# Side-chain swaps in a nanobody modelled against the small subunit of exodeoxyribonuclease 7

The starting design is a nanobody (VHH) directed at the exodeoxyribonuclease 7 small subunit from Corynebacterium nuruki.

Target sequence: MTEPTQQQTFRPLDDLSYEQARDELVEVVKILELGQMSLDESLRYWERGEELAAYCGRYLDGASKKVEEALARRDGEGQGREQGPEQGQA

Starting nanobody: QVQLVESGGGSVQPGESLRLSCQASGRIPPMDALAWYRQAPGKQRELVARILLDGNIKYGDSAWGRFTISRDNTRNTVYLQMTSLNVEDTAVYYCNGYIDDPYTPGIVNEYWGRGTQVTVSS

This is the structural model for those sequences.
Amino acid sequence: MTEPTQQQTFRPLDDLSYEQARDELVEVVKILELGQMSLDESLRYWERGEELAAYCGRYLDGASKKVEEALARRDGEGQGREQGPEQGQA
Amino acid sequence: QVQLVESGGGSVQPGESLRLSCQASGRIPPMDALAWYRQAPGKQRELVARILLDGNIKYGDSAWGRFTISRDNTRNTVYLQMTSLNVEDTAVYYCNGYIDDPYTPGIVNEYWGRGTQVTVSS
Repeated sequence: MTEPTQQQTFRPLDDLSYEQARDELVEVVKILELGQMSLDESLRYWERGEELAAYCGRYLDGASKKVEEALARRDGEGQGREQGPEQGQA
Repeated sequence: QVQLVESGGGSVQPGESLRLSCQASGRIPPMDALAWYRQAPGKQRELVARILLDGNIKYGDSAWGRFTISRDNTRNTVYLQMTSLNVEDTAVYYCNGYIDDPYTPGIVNEYWGRGTQVTVSS
């Protein structure tokens, strides 16, 4: 690699918790609303914002499924003997 | 100023193992992430593995199951244990790391080492 040994870049999405991605998305939106940057910078932040929003969406979809599964198990355990559709999944 | 220095590269035969090391020198906060990348001739550089300061690990597709990344935060050092090596693992292996920028959320200061050659041939 012949490029500089140090550079600034966006943190890889895979390294972010949901909360970090959510908070960064809020900051990206604020930065874009200020509009005090070059076109190239605006495009980089806009692309980052899109990536963050998609990441948060995928995380929330996965979390919604896990919550539904957990609630079904807790309802099944709490009732112990009876299973309904809304309580048989966790 | 942070410098990443790789060591442990060399020539080995297929099926053998090799351990790479990389030490971050300079000022001493532990790196927020340390990683190994590799680049074979004529190919794009690819992630081999990354380990976060909290211990979370991300493996690249080609490394999973055969390579193990670890770090020693007191020495600011990252290791890559490579096993069951084959000729396709021949590449320059680069140490990589980043430190969160204290002023700009979501931005990191990223650093690269100069690389160490790993050659697997019979």

Residues are numbered sequentially along each chain, without an antibody numbering scheme. All structures and outcomes here are computed, with effects on binding inferred from predicted complexes and never measured.

The nanobody lays CDR3 along a loop near the target's N-terminus. Its G106, V108 and E110 form backbone hydrogen bonds with target R11, T9 and Q7 respectively, while P105 rests on E27 in a target helix. Target D15 meets R50 and L52 of CDR2 and Y98 of CDR3. Every swap is in the nanobody, and each mutant is compared with the baseline, the best design up to that point.

1. A33R is predicted to weaken binding. The CDR1 alanine has no steady contact, whereas arginine forms a salt bridge with target D15. However, the nanobody's R50 stops packing on target P12 and D15, and its Y98 on target R11, suggesting that the newcomer crowds an occupied site.

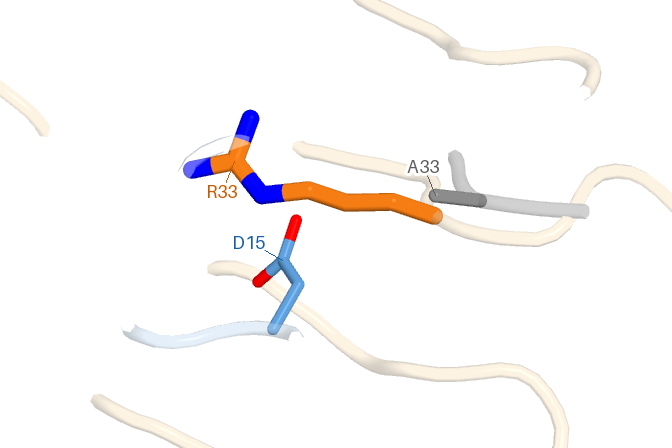
A33R beside target D15, with the old side chain in gray, the new one in orange and target residues in blue. Throughout, dashed lines are the polar contacts of just the one model drawn; a bond that most other predictions lack is treated as absent in the text.

2. G106N+Y111N ranks far worse. In the baseline, these CDR3 positions hold target R11 through the backbone and target Q6 through the tyrosine. The mutant cannot be placed reliably, so its contacts offer no explanation, and neither swap can be singled out.

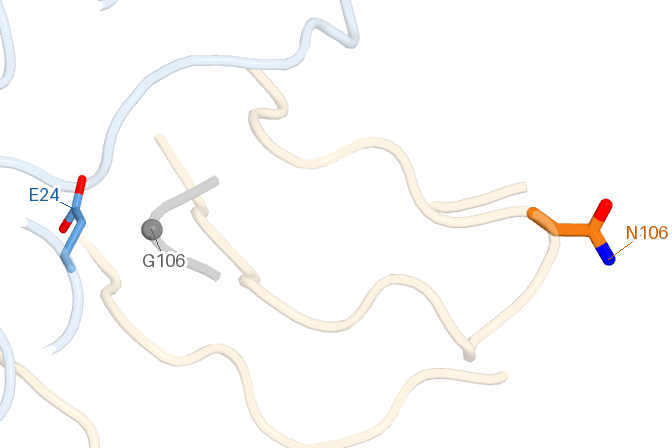
G106N near target E24, with the mutant laid onto the earlier design's pose.

3. R50K+T104Y is expected to enhance affinity and becomes the baseline. Lysine keeps the salt bridge to target D15 but gives up arginine's packing there and on P12, while nanobody K58 gains its own bridge to D15. In CDR3, tyrosine only grazes target Y45, where threonine had no steady partner. This mutant alone cannot divide the credit.

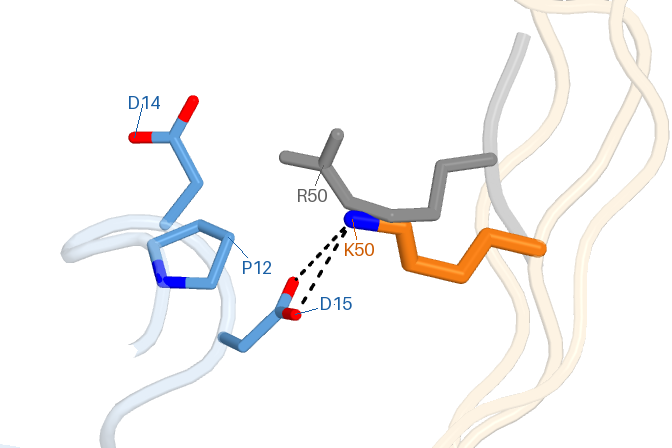
R50K with target P12, D14 and D15.

4. With L52W, the design ranks worse. Tryptophan packs on target D15 as leucine does, but nanobody K58 loses its salt bridge to that aspartate. The large ring may disturb the neighbouring charge pair.

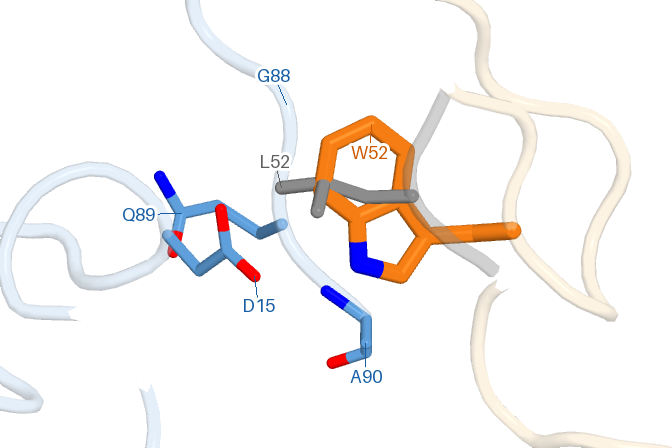
L52W with target D15, G88, Q89 and A90.

5. K58R leaves predicted binding about the same, and lysine stays. Both side chains bond to the backbone of target D14 and pair with D15. Arginine adds packing on D14 to no evident benefit, so either positive residue seems to serve.

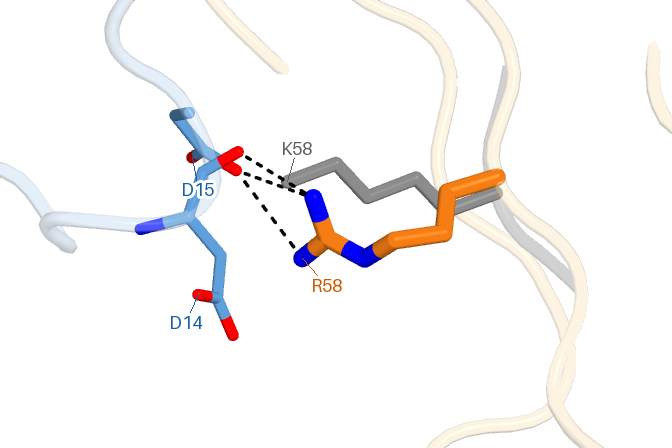
K58R with target D14 and D15.

6. L52R is expected to reduce affinity. Arginine retains leucine's packing on target D15 and adds a hydrogen bond to its backbone. Yet nanobody K58 trades its D15 bridge and D14 backbone bond for a bridge to target D14. As with tryptophan, a larger residue at 52 appears to unsettle K58.

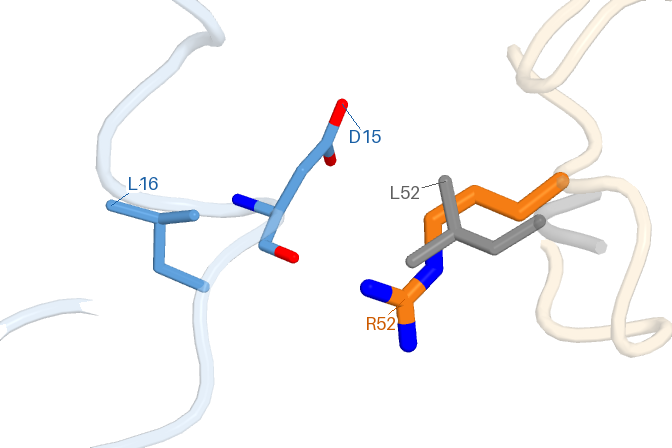
L52R with target D15 and L16.

7. Weaker binding is predicted for K58I+I107A. Isoleucine at 58 packs on target D15 but cannot supply lysine's polar bonds. Alanine at 107 in CDR3 touches target Q8 but no longer reaches T9 or F10. Either loss could account for the decline.

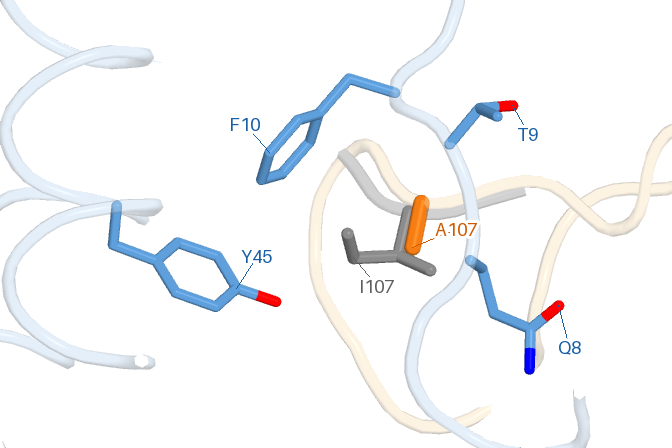
I107A with target Q8, T9, F10 and Y45.

8. K50R ranks worse, so lysine is kept. The restored arginine bridges to target D15 and packs on it and P12 again, while nanobody K58 loses its D15 bridge and P105 leaves target I31. Because Y104 is still present, this reversal isolates a benefit of K50, plausibly that it lets K58 share the aspartate.

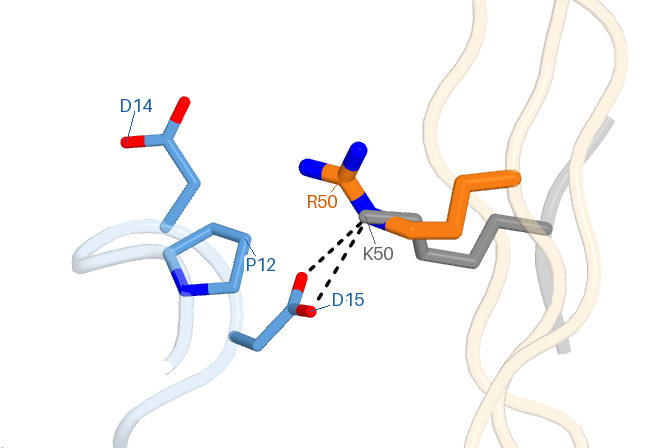
K50R with target P12, D14 and D15.

9. P105L+I107P is predicted to weaken binding greatly. The original CDR3 residues pack on target E27 and I31 and on Q8 to F10, respectively, and no dependable complex emerges without them. Removing one proline and adding another could reshape the loop, though this remains conjecture.

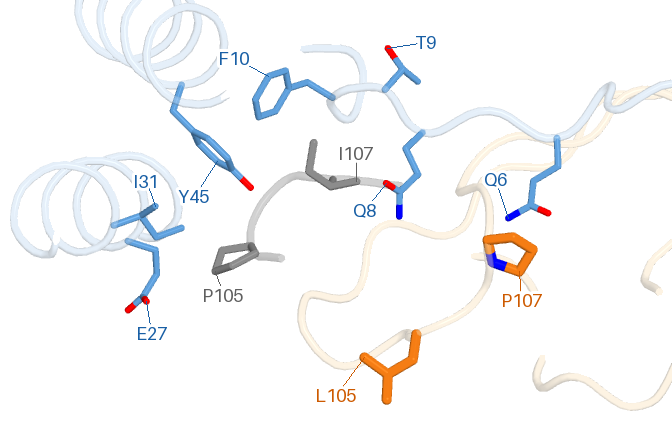
P105L+I107P laid onto the earlier design's pose, near target Q8, T9, F10, E27 and I31.

10. Y111I makes no appreciable difference to expected affinity and is not carried forward. Isoleucine packs on target Q6 as tyrosine does, suggesting that this end of CDR3 needs no aromatic ring.

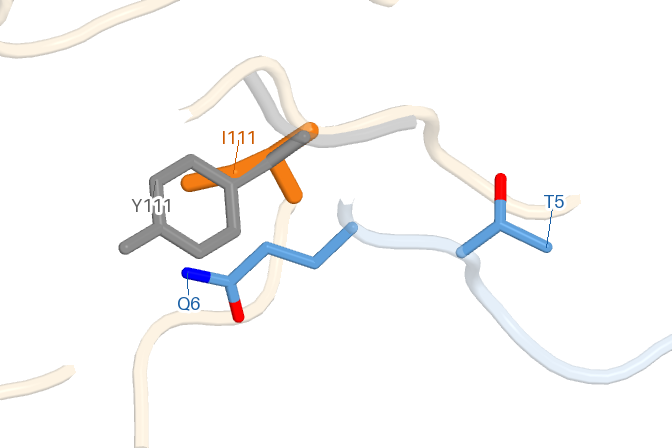
Y111I with target T5 and Q6.

11. For Y98F, the prediction is weaker binding. Without the hydroxyl, the hydrogen bond to target D15 disappears, and the ring packs on target T9 and P12 instead of R11 and P12. Nanobody G106 also loses its backbone bond to target R11. The hydroxyl probably helps position both ring and loop.

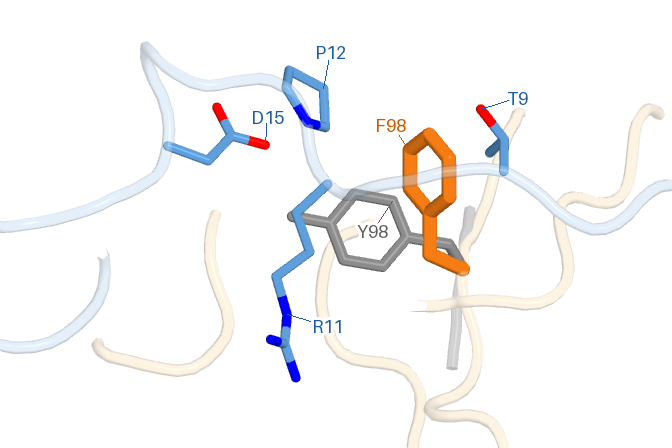
Y98F with target T9, R11, P12 and D15.

12. I107R+N109L ranks worse. Arginine keeps isoleucine's packing on target Q8 and F10 and adds hydrogen bonds to Q8 and Y45, but brings its positive charge close to target R44. Leucine packs on target Q8 in place of asparagine's hydrogen bonds to Q6 and Q8. Repulsion, the lost bonds or both may outweigh the gains.

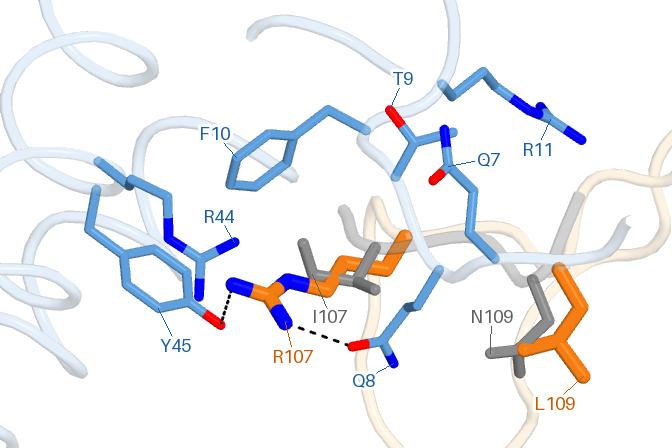
I107R+N109L with target Q7 to R11, R44 and Y45.

13. G106D+V108Y is expected to reduce affinity sharply. Both positions pair with the target loop's backbone in the baseline, and the mutant has no trustworthy placement. An aspartate near the target's acidic helix and a bulky ring against its loop are both plausible causes.

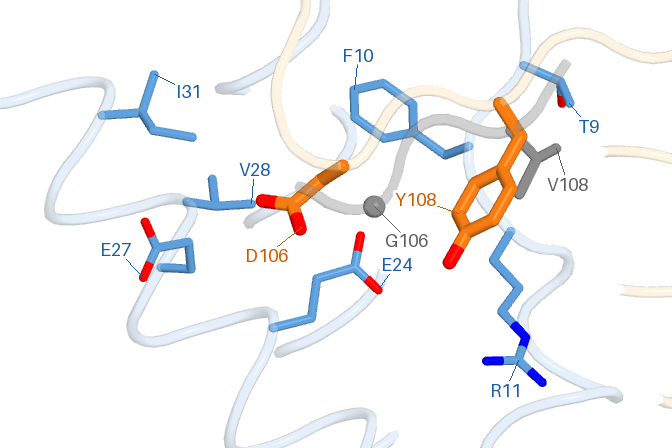
G106D+V108Y with target T9, F10, R11, E24 and E27.

14. Y98D ranks far worse. Aspartate forms a salt bridge with target R11 but gives up tyrosine's packing on R11 and P12 and its hydrogen bond to D15. Together with the phenylalanine result, this suggests that both ring and hydroxyl matter.

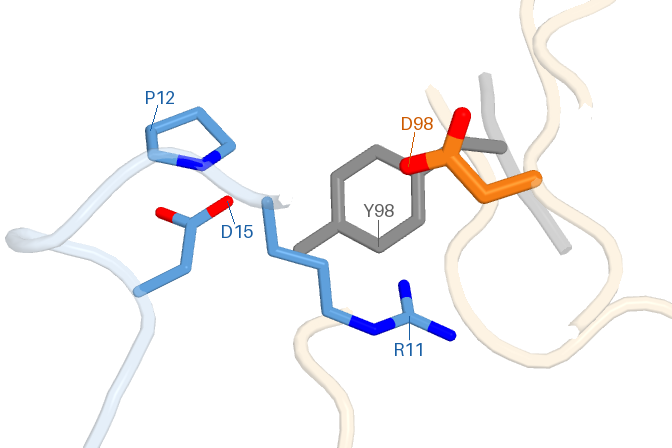
Y98D with target R11, P12 and D15.

15. Much weaker binding is predicted for V108H, which yields no reliable complex. Valine bonds to the backbone of target T9 and packs on T9 and R11. Its compact, branched shape suits an extended strand, and a larger ring, whether histidine or the earlier tyrosine, may not fit.

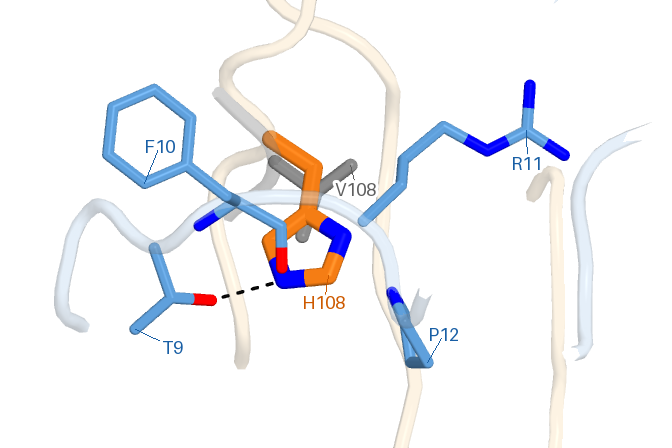
V108H with target T9, F10, R11 and P12.

16. D101S+P105K is predicted to weaken binding. Serine at 101 in CDR3 loses aspartate's hydrogen bond to target Q8. Lysine at 105 still packs on target E27, without a salt bridge, and loses proline's contact with I31. The two effects cannot be separated.

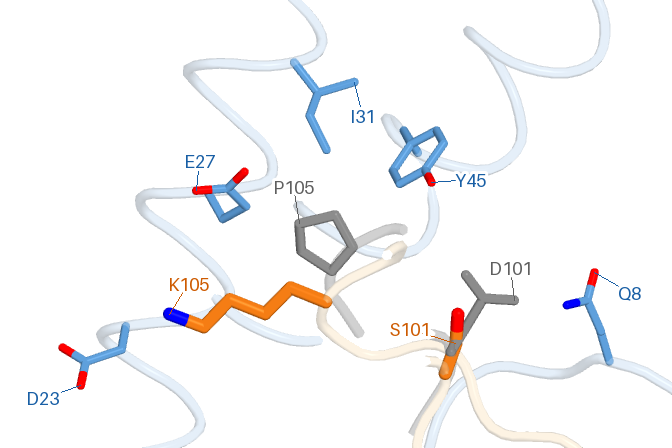
D101S+P105K with target Q8, D23, E27, I31 and Y45.

17. D100P+G106S ranks better and becomes the baseline. Proline at 100 in CDR3 only brushes target R11, giving up aspartate's salt bridge. Serine packs on target F10 and E24, although glycine's backbone bond to R11 is lost. New packing or a stiffer loop may more than compensate, but neither swap is tested alone.

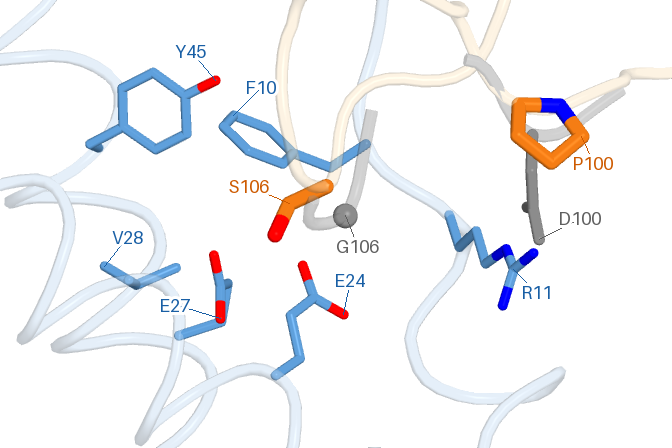
D100P+G106S with target F10, R11, E24 and E27.

18. A large drop in affinity is expected for D32S+N109Q. In the current baseline, D32 of CDR1 forms a salt bridge with target R11, while N109 only skims target Q6 to Q8. Losing the bridge is a plausible cause, but the mutant has no credible placement and the swaps come together.

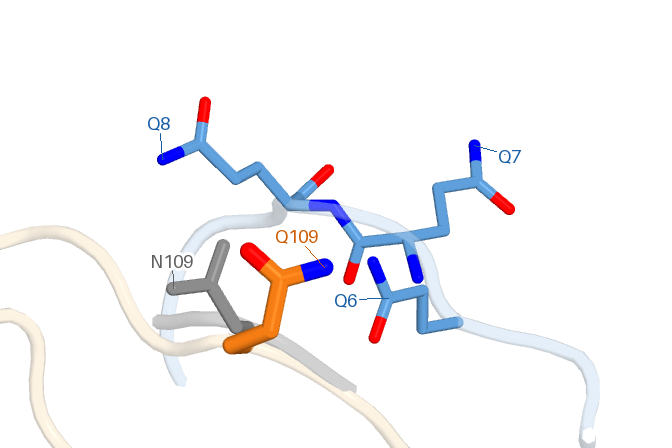
N109Q with target Q6, Q7 and Q8.

19. S106R is predicted to strengthen binding and is retained. Arginine keeps serine's packing on target F10 and E24 and extends to E27, forming a salt bridge, while nanobody I107 gains packing on target Y45. A long, positive side chain seems well matched to this acidic helix face.

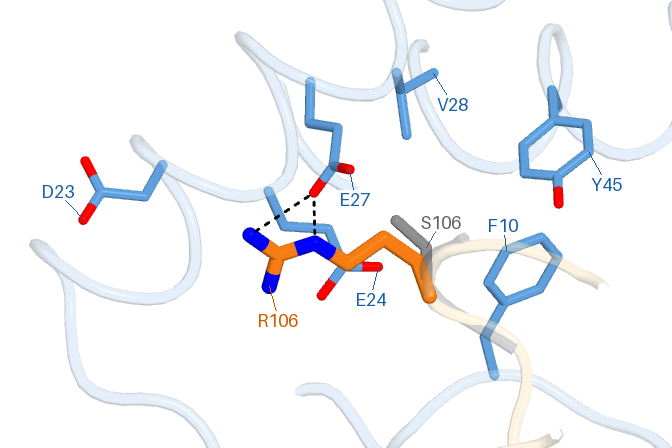
S106R with target F10, D23, E24, E27, V28 and Y45.

The best design overall carries R50K+D100P+T104Y+G106R. It ranks far better than the starting design, although its predicted interface is only moderately confident.

Final nanobody: QVQLVESGGGSVQPGESLRLSCQASGRIPPMDALAWYRQAPGKQRELVAKILLDGNIKYGDSAWGRFTISRDNTRNTVYLQMTSLNVEDTAVYYCNGYIPDPYYPRIVNEYWGRGTQVTVSS

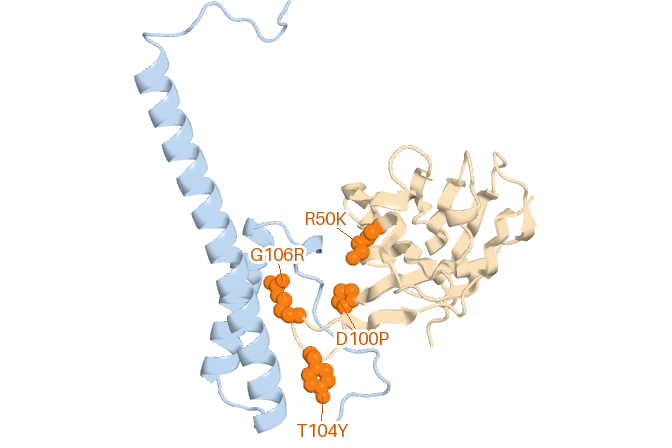
The whole final complex, with the target in pale blue, the nanobody in pale orange and side chains that differ from the start as orange spheres.

The predictions favor a binder that follows the target's Q7 to P12 loop and offers positive charge to the acidic residues nearby. Along the loop, nanobody V108 and E110 supply backbone bonds, with compact valine preferred at 108, and Y98 needs both ring and hydroxyl to span target R11, P12 and D15. Around D15, the favored arrangement is lysine at 50, lysine or arginine at 58, and leucine at 52. Against the target helices, arginine at 106 pairs with E27, while P105, I107 and Y104 pack on target I31, Y45 and E41 respectively. Nanobody D32 and D101 meet target R11 and Q8, although the evidence for keeping them, like that for P105 and I107, comes only from paired swaps.

The predictions argue against a further arginine near target D15 at position 33 or 52, bulky rings at 52 or 108, and, more tentatively, positive charge at 107 beside target R44. A new salt bridge appears to help here only when the surrounding contacts survive it.